Interviewer: The target is a gamma-tubulin complex component from Araneus ventricosus, possibly a single domain, with this sequence: MEDTMFSFDNSHGMLDIQDYRKLIRCGLIHANLTRVWDKLEYLITMVDCAYFQVCGLGNSNYIDVQSISDQKETIDDLLEHVRAYHRVSSDIIQFIRDVSTADNTLQDEYSSSFSRLIREFYGYQLLIRNLMRDITDKCSDLYVFLYQINRILL

The starting design, a 92-residue minibinder, is: MSDDDNFGDYLRDFEKHYDLMIDLLAAIIEEGQQRPDPRKRRAARVFVFRVADDFDASRELLRVLRRQGPEAALEYLRRRLREFIEELERRQ

Predicted complex (target, then binder):
Amino acid sequence: MEDTMFSFDNSHGMLDIQDYRKLIRCGLIHANLTRVWDKLEYLITMVDCAYFQVCGLGNSNYIDVQSISDQKETIDDLLEHVRAYHRVSSDIIQFIRDVSTADNTLQDEYSSSFSRLIREFYGYQLLIRNLMRDITDKCSDLYVFLYQINRILL
Amino acid sequence: MSDDDNFGDYLRDFEKHYDLMIDLLAAIIEEGQQRPDPRKRRAARVFVFRVADDFDASRELLRVLRRQGPEAALEYLRRRLREFIEELERRQ
């Protein structure tokens, strides 16, 4: 039942406006996942640098090393989810490029592959939105955390 | 790069306007599908998906939408599509 809500019904070989809305949504989410991926990798680099400075310089008695390791683990978990959803959305982006050039005509075998990808993506839609919200909150916390570490090391 | 310092604020703004951004981009495709020239129908689709899948382009659309409202954002998209079509025709 829930699968049919997000399924891509293309039995006539033509995309309607609701199909295009689904594809636009996938594109917007993919662009944001790409940006989030880049941002999280940058933050990991900054946390790793802070870890090296704390442990490598003998400052571990003044800064809680476990707290730094916990932040890194949280970012790594977020990145794994971002990578998984980005992979699924990237497959849909490949299909979007084909649709953009095809004069709105699709073959049945092409449509069935797309319907499967859309169902997989939309099955995760709520999780992706929750993930983006969690990342928003963590970015705010991480900037404060990194600012505090930087003040101690100066 | 001050907008990178407020990435969380951007994501919250995007979440608030997400459905409206989809409506605006879909309206451009819907308008394009009414054109008699299949090359212009295709150009509208290509344009819309380039905006949707480009973080900087979708961020600019969000900025116009927030500051000037949905009617201005739609006119912004119509203008950018016209420019895109003119560029394609210039290359031919």

Where do they meet?

Designer: Every structure and outcome here is a model's prediction, not a measurement. The site is mostly helical. The binder's first helix runs along the target's I17 to K39 and reaches R129, M132 and T136. Its second helix lies against the target's Y20, L23, I24, I96 and S100. This design is our initial baseline.

Interviewer: What does the binder replacement I22V do to binding strength?

Designer: Predicted strength is unaffected. Valine is a carbon shorter but still rests on the target's R21, I24 and R25, so that carbon seems dispensable. The baseline stays.

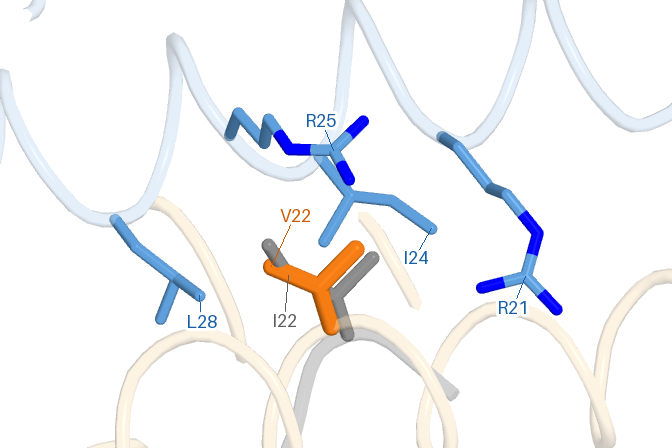
I22V beside the target's R21, I24, R25 and L28, with the old side chain gray, the new one orange and target residues blue. In every panel, a dashed line is a polar contact in that particular model; the description keeps to bonds found in a majority of the models.

Interviewer: Does A26L weaken the interaction?

Designer: No, the modelled interaction is essentially unchanged. Alanine touches the target's I17 and R21, and leucine also reaches Y20 and I24. There is apparently room for it, but the added contact brings no clear benefit, so alanine remains.

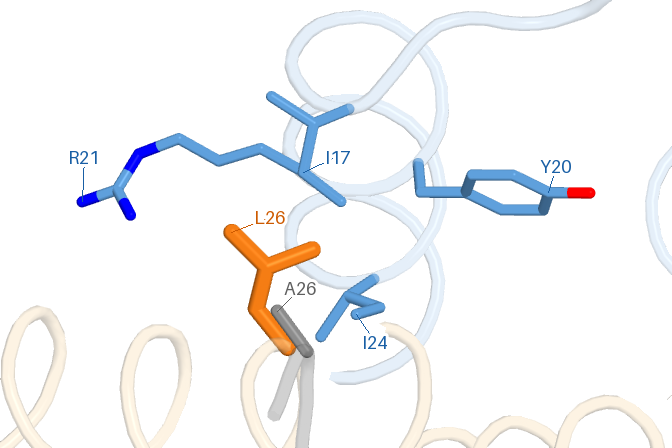
A26L with the target's I17, Y20, R21 and I24.

Interviewer: Suppose E15W were present. Would this be a poorer binder?

Designer: No, it is predicted to be a better one. Glutamate forms a salt bridge with the target's R129. Tryptophan gives that up and lies against I29, R129 and M132 instead. Its broad ring probably buries nonpolar surface, including the arginine's carbon stem, which can be worth more than an exposed charge pair. Elsewhere, the binder's Y10 and Y18 gain hydrogen bonds to the target's N32 and Q125. This design becomes the baseline.

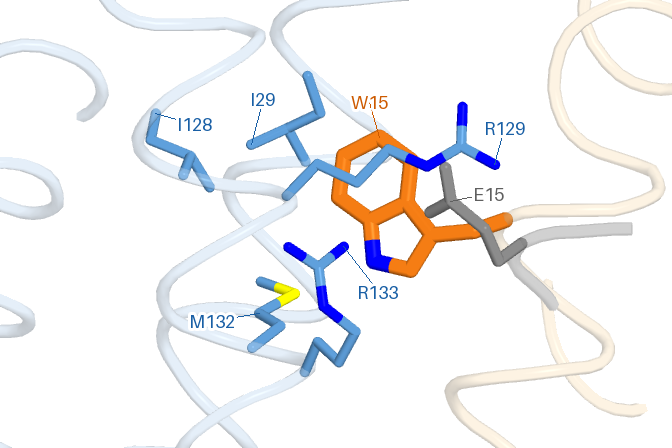
E15W with the target's I29, I128, R129, M132 and R133.

Interviewer: How does G8H affect binding strength?

Designer: It has no real effect in the prediction. Glycine, on the first helix, only grazes the target's T136, while histidine settles against it. That small addition seems to matter little, and the baseline keeps glycine.

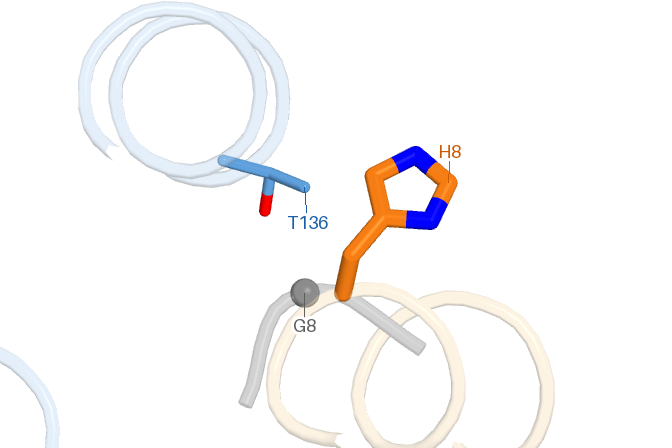
G8H next to the target's T136.

Interviewer: Do E30A and F49N together weaken the interaction?

Designer: Yes, they weaken the computed interaction. The binder's F49, on the second helix, covers the target's Y20, L23, I24 and I96. Asparagine keeps only I96 of those and hydrogen-bonds to S100. Alanine at position 30, meanwhile, nearly loses the target's I17. Uncovering a hydrophobic patch is the likely cost, though this design cannot separate the two replacements. Neither is kept.

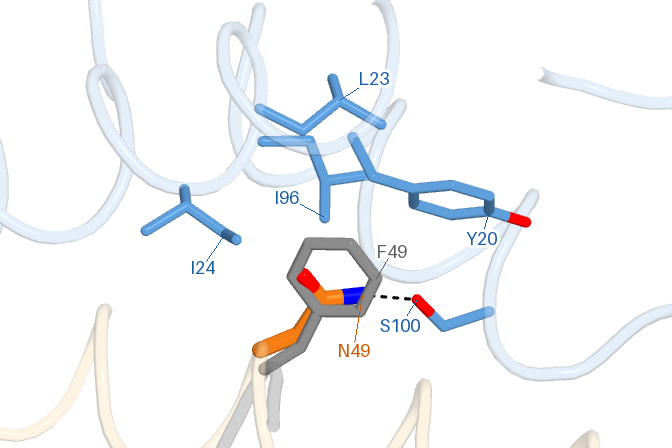
F49N with the target's Y20, L23, I24, I96 and S100.

Interviewer: Would R42F with D53E make a poorer binder?

Designer: No, it is expected to be about as good as before. On the second helix, phenylalanine loses arginine's salt bridge to the target's D103 but touches S100 as well as T101. Glutamate trades aspartate's hydrogen bond to the target's H30 for a salt bridge to R97. These exchanges may balance, or each may be minor. The baseline holds.

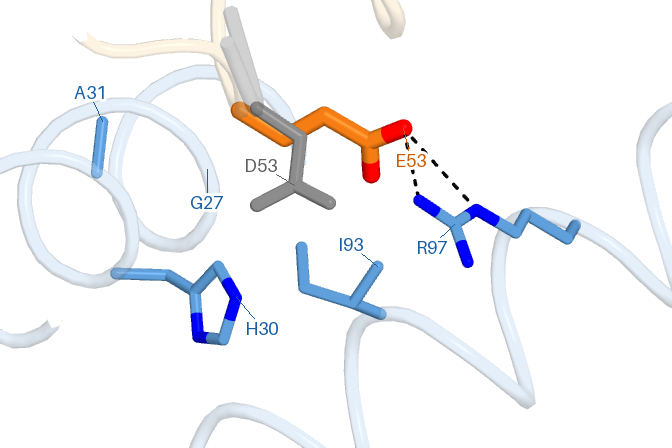
D53E with the target's G27, H30, A31, I93 and R97.

Interviewer: What is the impact of F49Y combined with A52T?

Designer: Predicted binding strength decreases. Tyrosine retains the target's Y20, L23 and I96 and touches S100, but leaves I24. Threonine reaches I24 in addition to alanine's partners, G27 and L28, and the binder's D53 loses its hydrogen bond to the target's H30. Extra bulk and hydroxyl groups may sit badly where the helices pack closely, but either replacement could be responsible. Both are dropped.

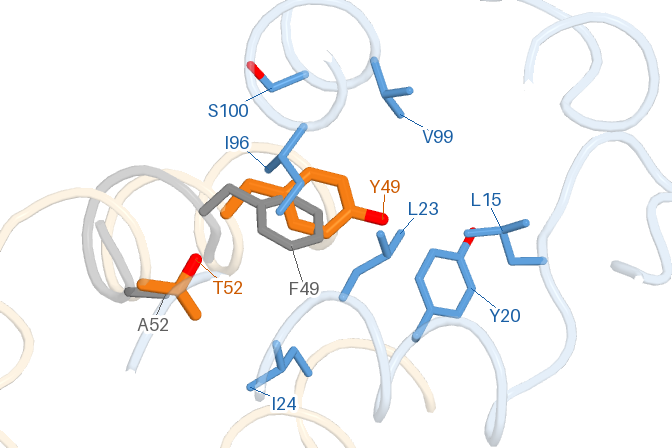
F49Y and A52T amid the target's L15, Y20, L23, I24, I96, V99 and S100.

Interviewer: Does L11F loosen the interaction?

Designer: No, the prediction is much the same. Leucine, on the first helix, contacts the target's V36 and M132, and phenylalanine adds N32. A larger hydrophobic group seems to fit without helping, so the baseline is unchanged.

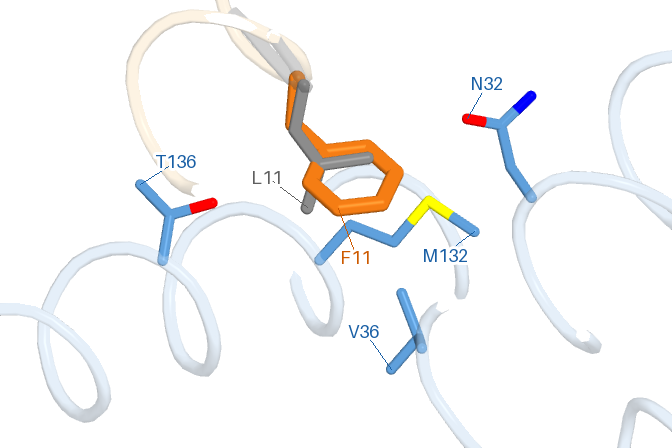
L11F with the target's N32, V36, M132 and T136.

Interviewer: Suppose the design carried Y18W. Would it bind more poorly?

Designer: No, about equally well in the model. Tyrosine hydrogen-bonds to the target's R25 and Q125. Tryptophan loses those bonds but lies against both residues and I29, so packing may compensate. We stay with tyrosine.

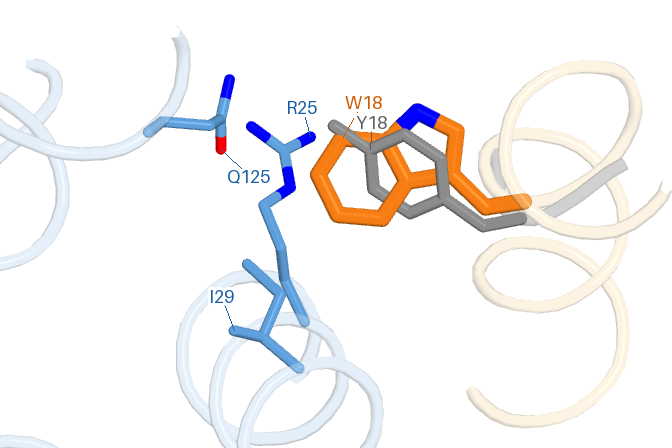
Y18W with the target's R25, I29 and Q125.

Interviewer: What happens to binding strength with D5G?

Designer: The computed strength is unaffected. Neither residue, near the binder's N-terminus, makes lasting contact with the target. The neighbouring D4 loses its links to the target's R35 and K39, which suggests they contribute little. The baseline stands.

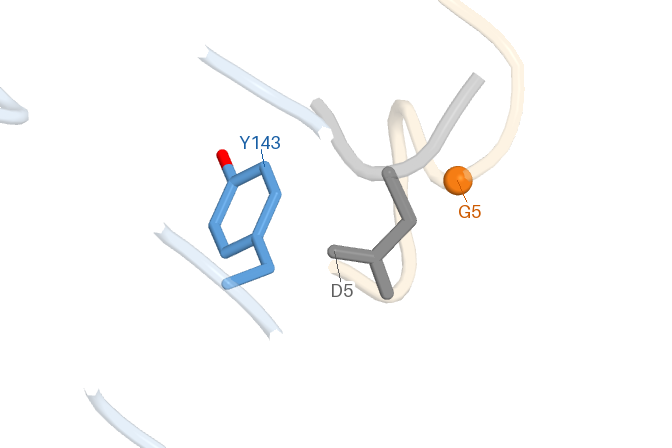
D5G shown with the target's Y143.

Interviewer: Do L11Q and R80E weaken the interaction?

Designer: No, the predicted interaction tightens. Glutamine gives up leucine's contacts with the target's V36 and M132 and hydrogen-bonds to N32, while the binder's Y10 loses its bond to that residue. The binder's F7 gains the target's I135 and C139, and D4 moves from R35 and K39 to Y143. Position 80, on the fourth helix, has no stable target contact with either side chain. The first helix may be better seated, but the charge reversal could also act indirectly, so neither replacement gets sole credit. Both enter the baseline.

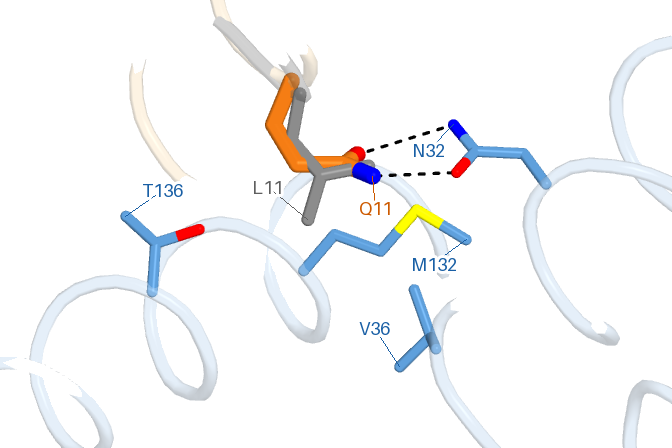
L11Q with the target's N32, V36, M132 and T136.

Interviewer: With F7L and Y18N, would this become a poorer binder?

Designer: No, it is modelled as about as good. Phenylalanine rests on the target's V36, K39, I135 and C139, which leucine only brushes. Asparagine exchanges tyrosine's packing against the target's R25, L28 and I29 for a hydrogen bond to R25. The binder's Q11 picks up the target's M132, but the contacts don't really explain why so much lost packing is tolerated. The baseline stays.

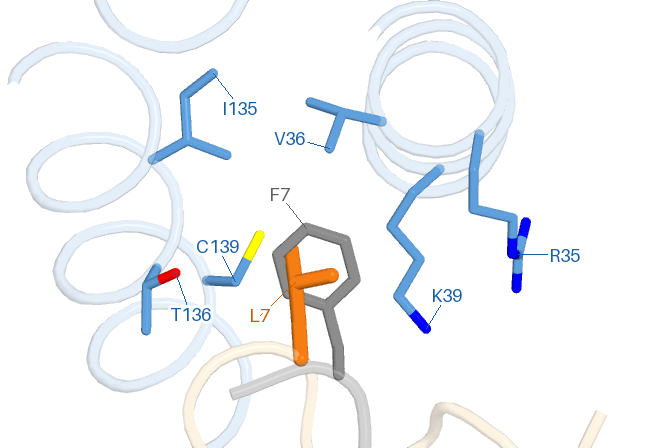
F7L with the target's R35, V36, K39, I135, T136 and C139.

Interviewer: What is the effect of R12Y?

Designer: Expected binding strength is unaffected. Arginine only skims the target's T136 and tyrosine finds no consistent partner, so this position appears peripheral. Arginine remains.

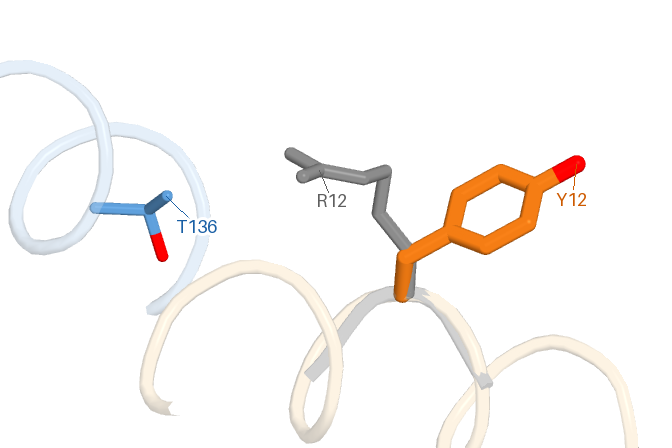
R12Y near the target's T136.

Interviewer: Does D4Q with S58D weaken the interaction?

Designer: No, the model shows essentially no change. Glutamine touches the target's Y143 as aspartate does, so that contact apparently needs no charge. On the third helix, serine and aspartate at position 58 both make only glancing contact with the target's L28 and A31. Neither replacement is adopted.

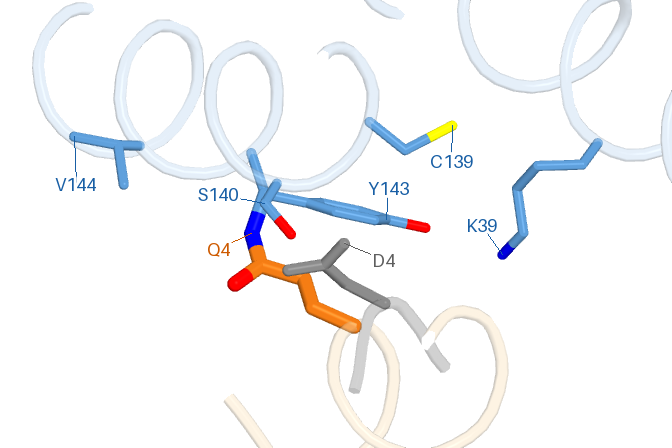
D4Q with the target's K39, C139, S140, Y143 and V144.

Interviewer: Suppose E30N and V46D were present. Would binding suffer?

Designer: No, it is predicted to be about as good. Asparagine preserves glutamate's contact with the target's I17. Aspartate loses valine's contact with the target's S100, and the binder's R42 lets go of T101 and D103. This edge of the site seems forgiving. The baseline is retained.

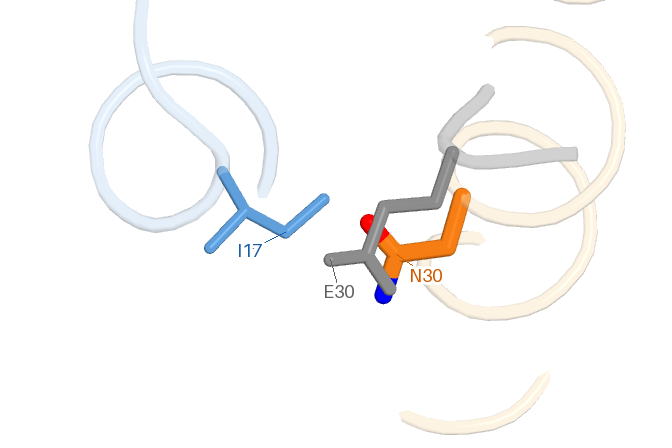
E30N beside the target's I17.

Interviewer: How do Q11L and W15E together affect binding strength?

Designer: Predicted strength decreases. Both restore starting residues. Leucine touches the target's V36 but cannot make glutamine's hydrogen bond to N32. Glutamate recovers the salt bridge with the target's R129 but abandons tryptophan's contacts with I29, I128 and M132. That fits the earlier gain from tryptophan alone, although position 11's share is unresolved. The baseline keeps Q11 and W15.

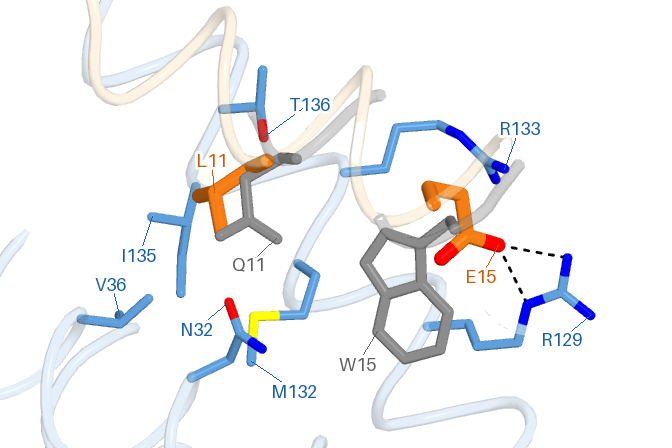
Q11L and W15E with the target's N32, V36, R129, M132, R133, I135 and T136.

Interviewer: Does I22V weaken the interaction on the present baseline?

Designer: No, the computed interaction is again essentially unaffected. Valine keeps the target's R21, I24 and R25, and the binder's A26 slips off the target's I17 at no evident cost. Isoleucine stays.

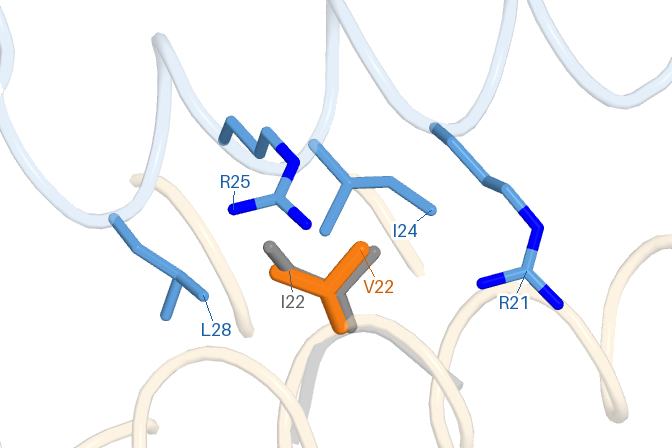
I22V with the target's R21, I24, R25 and L28.

Interviewer: Would L88E make it a poorer binder?

Designer: No, it is expected to be about as good. The position is on the fourth helix, where neither leucine nor glutamate engages the target, which probably explains the indifference. The baseline is unchanged.

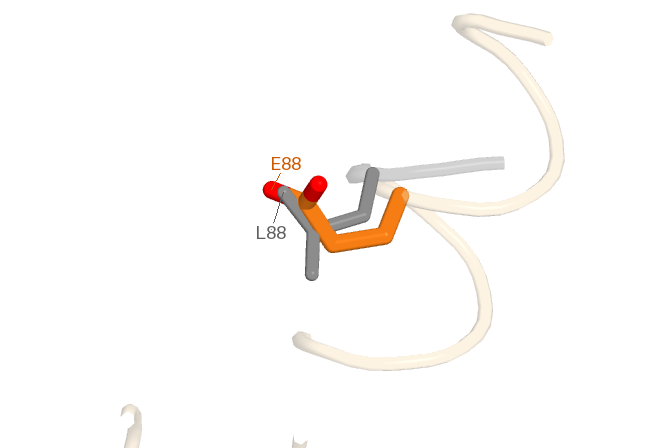
L88E, with no target residue near enough to be drawn.

Interviewer: Which design comes out best?

Designer: The one carrying E15W, L11Q and R80E. It is predicted to bind better than the start, with a confidently modelled interface, and its sequence is: MSDDDNFGDYQRDFWKHYDLMIDLLAAIIEEGQQRPDPRKRRAARVFVFRVADDFDASRELLRVLRRQGPEAALEYLRRELREFIEELERRQ

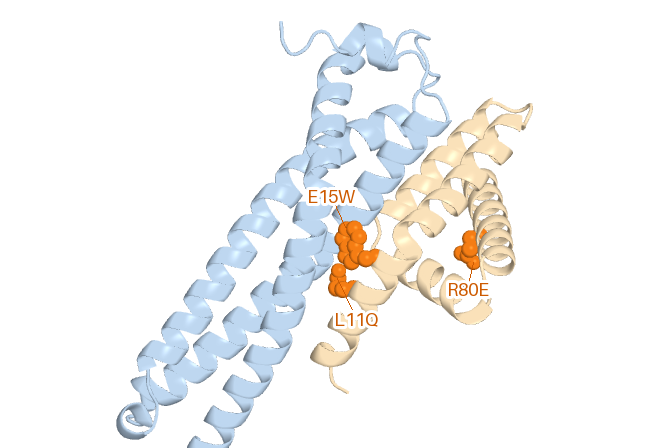
The whole final complex, with the target pale blue, the binder pale orange and side chains that differ from the start as orange spheres.

Interviewer: What does this target want from a binder?

Designer: The predictions favor covering two largely nonpolar patches. Tryptophan at binder position 15, against the target's I29, I128, R129 and M132, has the clearest support. Phenylalanine at 49 covers the target's Y20, L23, I24 and I96, with a small alanine at 52 close against G27 and L28. Between the patches, the binder's F14, L25 and isoleucine or valine at 22 lie over the target's I24 and L28, though F14 and L25 are never varied. Glutamine at 11, bonding to the target's N32, is favored together with glutamate at 80.

The predictions discourage trading the ring at 15 for a salt bridge. They also caution against polar replacements at 49 and extra bulk at 52, although that evidence comes from paired changes. Binder positions 7, 18 and 26 accept the alternatives tried, and changes at peripheral positions such as 5, 8, 12 and 88 offer little predicted gain.